# Minibinder substitutions against an Amycolatopsis barrel protein

The target was the stress responsive alpha/beta barrel protein from Amycolatopsis.

Target sequence: MFHHVVTFTFRPGVTRAGAFVLAEELRELAETLPGLRSYACGPDLGRREGNADFAVAAIFDTENALLNYLNHPEHKDIIARHVPAMVAERHGVQFADGGRAIESTEERT

Starting minibinder sequence: SEAALERARQDARDEYAFVRRVKEANGGSDEIKRRMGRLMVRYLERERRKAREAGDRDEARALEVHIELLKALLRQ

Predicted starting complex, target first:
Amino acid sequence: MFHHVVTFTFRPGVTRAGAFVLAEELRELAETLPGLRSYACGPDLGRREGNADFAVAAIFDTENALLNYLNHPEHKDIIARHVPAMVAERHGVQFADGGRAIESTEERT
Amino acid sequence: SEAALERARQDARDEYAFVRRVKEANGGSDEIKRRMGRLMVRYLERERRKAREAGDRDEARALEVHIELLKALLRQ
């Protein structure tokens, strides 16, 4: 599996509703993509100082599916429309990992 | 409560300013303005519904003021 993780630190003036617009546009695109195992994005919970303001966390079946997302014309268009106005800092990482099954809390209780 | 309503009005103005920022960055597109406006209102209506379900009448009223002012600004 191929992981894509991005964080944003927002510029002044970005509102809760503005962050929601970005999240909804990204989720709508994700619903159309082949090879996407999971997609999650949204604002930071606000529990820790020093955190970024927003994250995207996605898992793709193949590296080609990940690269198609990164190069997708609509993805580029969403980024170009919003990121210059919203984002002061961006940090991204892509990595390969199959994960490890971990016993769930529900199974122990 | 008057402070909460004034914050709601300021939030609506801030959101309108953000919409204008994005519109201007995208060639003055009215389509982008309308799309962003629809998504913002949808979000705020969801938050108002949650506040009403939680019995938080002050938050629900603040969101009503917020939504109505944002809609009015977007019609400009």

All structures and binding outcomes described here were computed, not measured experimentally.

## Contacts around target Thr15 and Ala17

The first mutant carried Tyr43Leu in binder helix 2, where the tyrosine lay against target Arg16, Ala17 and Phe20. The starting design was predicted to be the better binder and remained the working design. Leucine reached Ala17 and Phe20 but not Arg16, and binder Glu15 lost its hydrogen bond to target Thr15. The smaller side chain probably covered this patch less well.

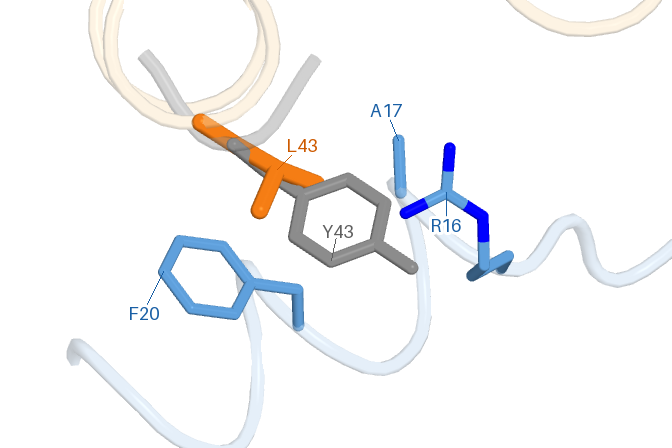
Tyr43Leu beside target Arg16, Ala17 and Phe20, with the old side chain in gray, the new one in orange and target residues in blue. Here and below, any dashes link polar atoms that lie close in one sampled model; the text goes by what most predictions agree on, which may be fewer bonds.

Glu15Gln replaced a helix 1 glutamate that hydrogen-bonded to target Thr15 and touched target Ala17. The substitution was predicted to be strongly destabilizing for binding. Glutamine touched only Thr15, without the hydrogen bond, and binder Tyr43 lost contact with target Arg16. A neutral amide accepts hydrogen bonds more weakly than a carboxylate, which may explain the loss.

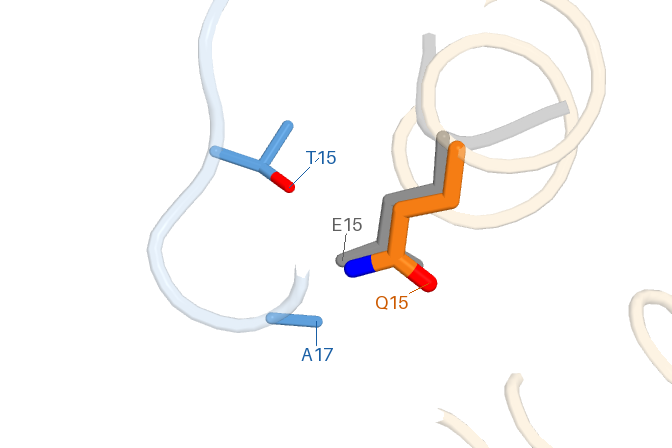
Glu15Gln with target Thr15 and Ala17.

## Between the target helices bearing Glu25 and Arg81

Val22Gln changed a helix 1 valine that only grazed target Arg81, His82 and Ala85. For this mutant, the computed binding verdict was unfavorable. Glutamine contacted Arg81 and hydrogen-bonded to its backbone, but that bond may not have repaid the cost of withdrawing a polar amide from water.

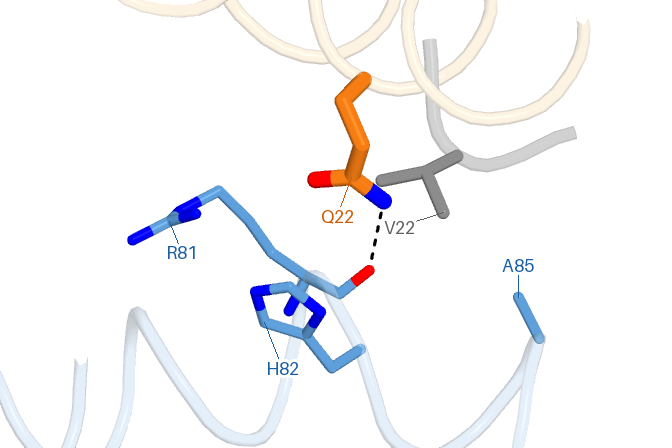
Val22Gln with target Arg81, His82 and Ala85.

Arg35Lys altered a helix 2 arginine that formed salt bridges with target Glu25 and Glu28. With it applied, predicted binding was enhanced, and the mutant became the working design. Lysine still touched Glu25 but bridged only to Glu28. Binder Asp11, Val22 and Leu39 gained contacts with target Thr15, Arg81 and Phe20, respectively, while binder Asn26 lost its hydrogen bond to the Arg81 backbone. Removing the bulky guanidinium group may have let neighboring residues settle more closely.

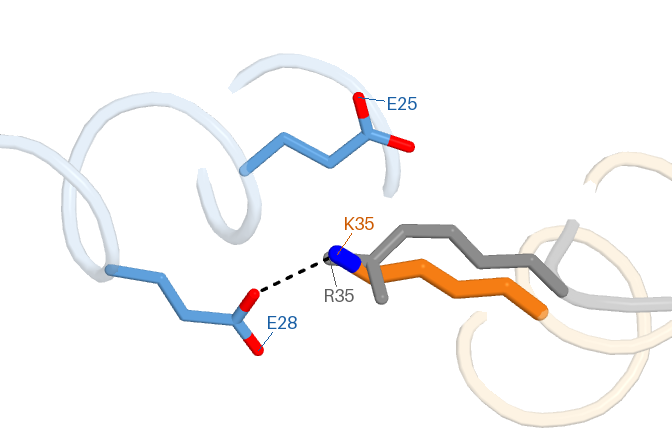
Arg35Lys with target Glu25 and Glu28.

Met36Phe replaced a helix 2 methionine resting against target Val21 and His82. The mutant was classified as affinity-reducing in the prediction. The ring kept those contacts and added target Gly18, while binder Phe18 and Arg21 also found new partners. However, binder Asp11 lost its contact and Glu15 its hydrogen bond with target Thr15, and binder Val22 drew away from target Arg81. A rigid ring probably fitted less easily than flexible methionine.

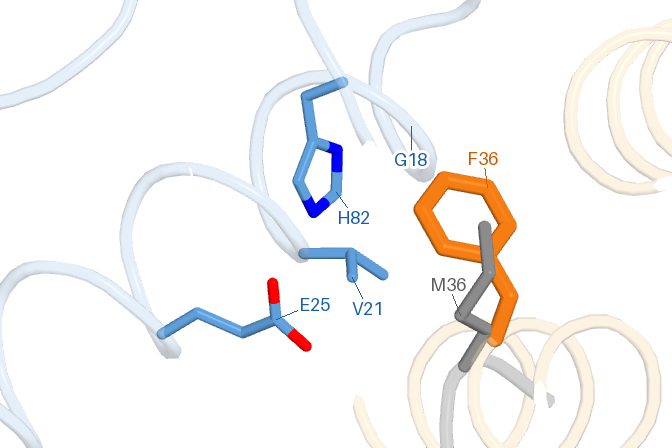
Met36Phe with target Gly18, Val21, Glu25 and His82.

Met36Tyr put a phenol in place of the same methionine beside target Val21 and His82. The working design was predicted to remain the better binder by a wide margin. Tyrosine kept both neighbors and hydrogen-bonded to His82, but the Asp11 and Val22 contacts of the binder again disappeared, as did the bridge from binder Lys35 to target Glu28. Both aromatic mutants suggested that a ring here cost more elsewhere than it gained locally.

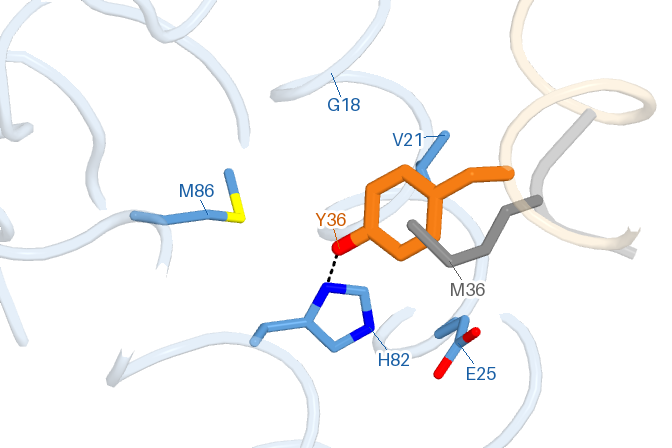
Met36Tyr with target Gly18, Val21, Glu25, His82 and Met86.

## The binding face of helix 1

Glu15Gln was next evaluated in the Lys35 background, where the glutamate still hydrogen-bonded to target Thr15 and touched target Ala17. The computed verdict was strongly destabilizing for binding. The mutant could not be placed reliably on the target, so its contacts offered no explanation, although the result agreed with a preference for a carboxylate here.

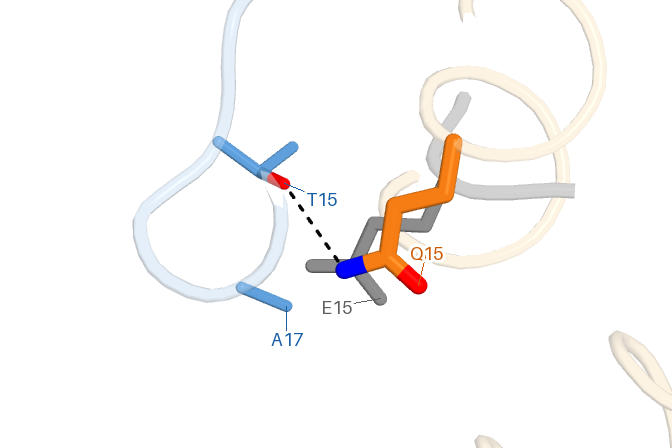
Glu15Gln shown with target Thr15 and Ala17.

Val22Phe enlarged a side chain that now rested on target Arg81 alone. The predicted binding verdict was favorable, and Phe22 joined Lys35 in the working design. The ring spanned target Arg81, His82, Ala85 and Met86. Binder Phe18 exchanged target Ala85 for Val14, binder Ala25 reached Ala85, and binder Arg21 hydrogen-bonded to the backbone of target Gly13. Broader burial of nonpolar surface probably outweighed the loss of the binder's Asp11 contact and Glu15 hydrogen bond at target Thr15.

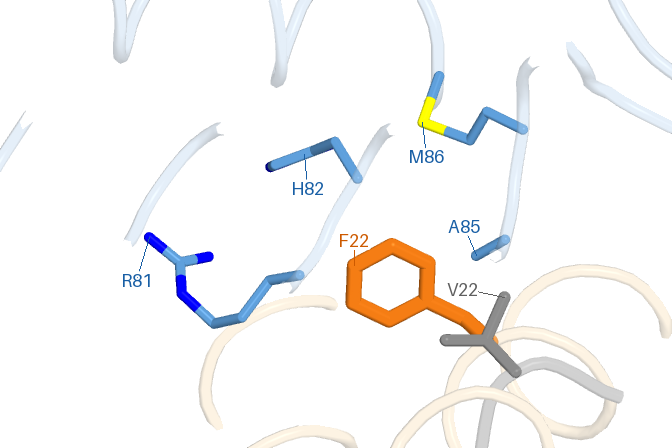
Val22Phe with target Arg81, His82, Ala85 and Met86, the previous binder overlaid on the new pose.

## The interface margins

Asp30Glu lengthened a helix 2 residue that had no consistent contact with the target. With this substitution, modelled binding was essentially maintained, and the working design kept Asp30. Glutamate likewise found no steady partner, which probably explained the tolerance. A hydrogen bond between binder Tyr43 and target Arg16 disappeared without evident cost.

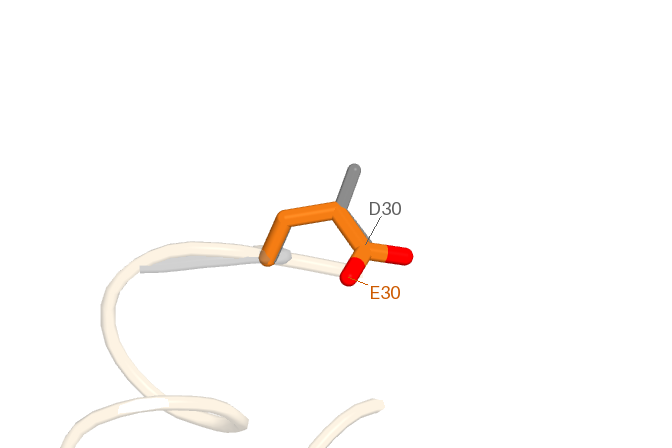
Asp30Glu, with no target residue near enough to be drawn.

Arg21Gln replaced the helix 1 arginine that bonded to the backbone of target Gly13. The mutant was predicted to be roughly affinity-neutral and was not retained. Glutamine bonded instead to the backbones of target Pro12 and Ala85, and other contacts were both gained and lost. Either side chain can donate hydrogen bonds to backbone carbonyls, so the exchange was plausibly even.

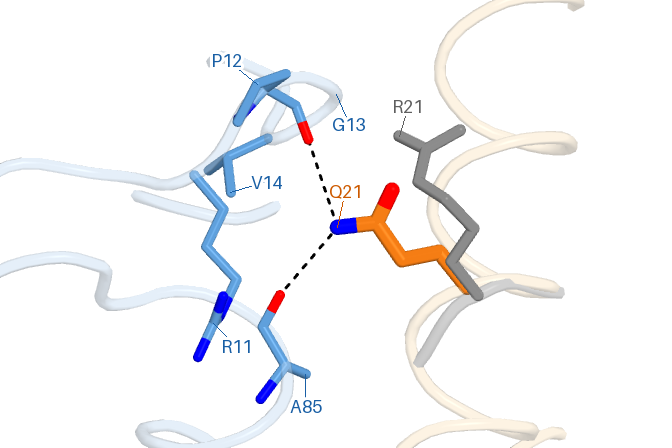
Arg21Gln with target Arg11, Pro12, Gly13, Val14 and Ala85.

Leu39Lys introduced a charge in helix 2, where leucine touched target Val21 and Glu25. The mutant was predicted to roughly match the working design, which stayed unchanged. Lysine preserved the Val21 contact and formed a salt bridge with Glu25, but binder Lys35 lost its own bridge to that residue. The ion pair appeared simply to have moved between lysines.

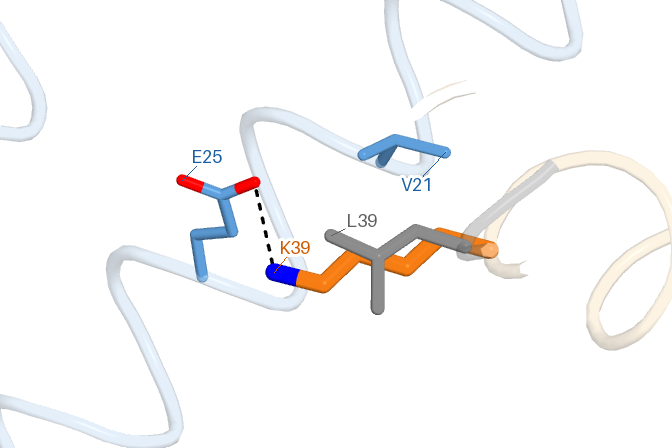
Leu39Lys with target Val21 and Glu25.

## The surroundings of target Arg81

Asn26Gln extended the binder loop residue that, in the current working design, lay against target Arg81 and hydrogen-bonded to its backbone. The change was computed to be strongly destabilizing for binding. Glutamine only skimmed target Ala80 and Arg81, and the binder shifted. Despite some new contacts, binder Phe18 left target Val14 and Gly18, and binder Arg21 lost its bond to target Gly13. The loop's hydrogen bond probably depended on the shorter reach of asparagine.

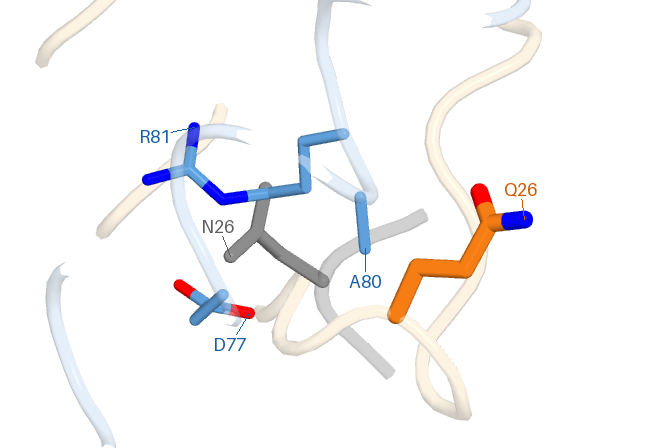
Asn26Gln with target Asp77, Ala80 and Arg81, the previous binder overlaid on the new pose.

Asn26Phe exchanged the same amide, bonded to target Arg81, for an aromatic ring. Here the predicted binding verdict was highly unfavorable. Phenylalanine touched Arg81 but could not supply the hydrogen bond. The pose again moved, separating binder Phe18 from target Val14 and Gly18. Together, these mutants suggested that a compact polar residue helped position helix 1.

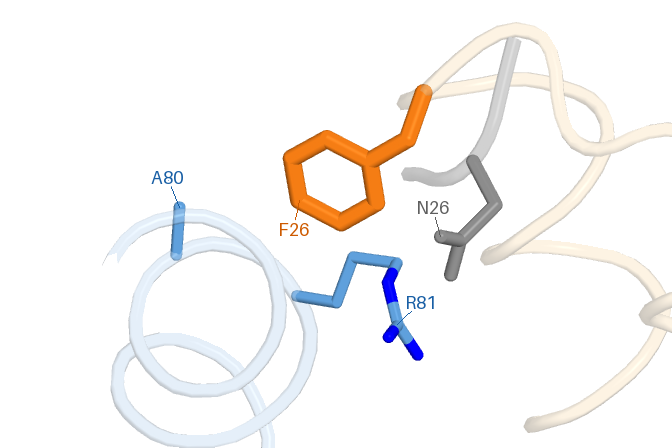
Asn26Phe with target Ala80 and Arg81, the previous binder overlaid on the new pose.

Lys35Gln neutralized a lysine that by then bridged to target Glu25 and lay near the like charge of target Arg81. With it applied, binding was expected to be about maintained, and the working design kept Lys35. Glutamine made only glancing contact with either residue. Lost attraction and relieved repulsion may have cancelled out.

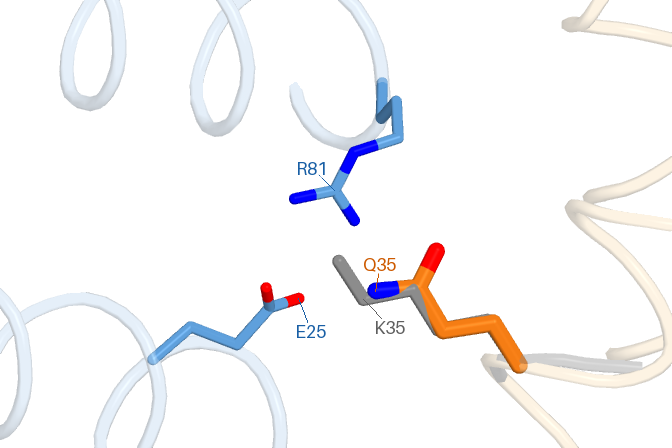
Lys35Gln with target Glu25 and Arg81.

Phe22Leu replaced the ring spanning target Arg81, His82, Ala85 and Met86. The prediction classified this mutant as strongly affinity-reducing. Leucine reached only Arg81, and the contacts that binder Phe18, Arg21 and Ala25 had gained alongside Phe22 were lost. Although binder Glu15 regained its hydrogen bond to target Thr15, a smaller hydrophobic group apparently could not stand in for the ring.

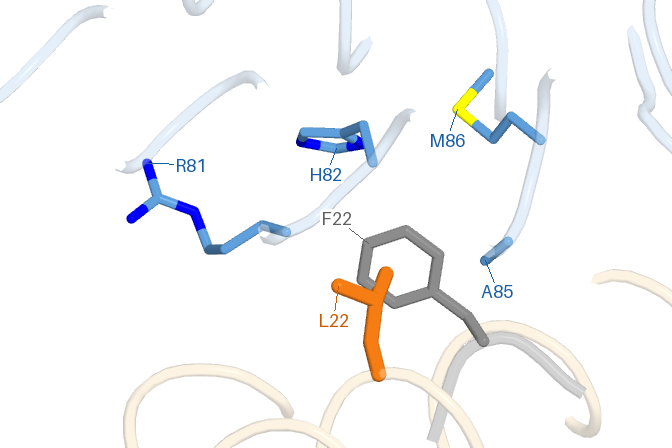
Phe22Leu with target Arg81, His82, Ala85 and Met86.

## The target loop at Thr15

Glu15Asp shortened a glutamate that touched target Thr15 and Ala17 but no longer made the hydrogen bond. The mutant was predicted to outperform the working design as a binder and replaced it. Aspartate restored the bond to Thr15, while the Ala17 contact and the bond from binder Tyr43 to target Arg16 were lost. The shorter side chain probably placed its carboxylate better in the pose adopted with Phe22.

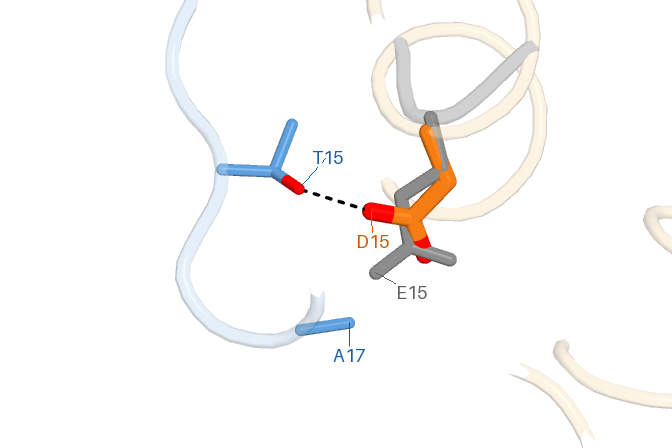
Glu15Asp with target Thr15 and Ala17.

## The interface as a whole

The best design of the series combined Glu15Asp, Val22Phe and Arg35Lys. It was predicted to bind far better than the starting design, and its interface was modelled with confidence.

Final sequence: SEAALERARQDARDDYAFVRRFKEANGGSDEIKRKMGRLMVRYLERERRKAREAGDRDEARALEVHIELLKALLRQ

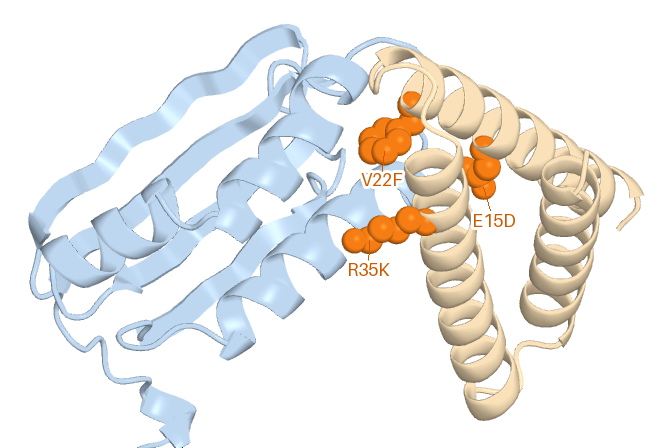
The final complex, with the target in pale blue, the binder in pale orange and side chains that differ from the start as orange spheres.

The predictions favored a binder with a carboxylate at position 15, preferably aspartate, facing target Thr15. They also favored phenylalanine at 22 across target Arg81, His82, Ala85 and Met86, and asparagine at 26 against the Arg81 backbone. In helix 2, they preferred flexible methionine at 36 beside target Val21 and tyrosine at 43 over target Ala17 and Phe20. At binder position 35, lysine ranked above arginine, although glutamine did about as well as lysine. Binder Arg42 and Arg46 formed salt bridges with target glutamates but were never varied, while positions 21, 30 and 39 tolerated the substitutions tried.

The predictions disfavored glutamine at binder position 15, smaller or polar residues at 22, larger residues at 26, aromatic rings at 36 and leucine at 43. An added hydrogen bond or salt bridge was not enough by itself, and predicted binding appeared to depend more on side chains whose length and shape suited each site.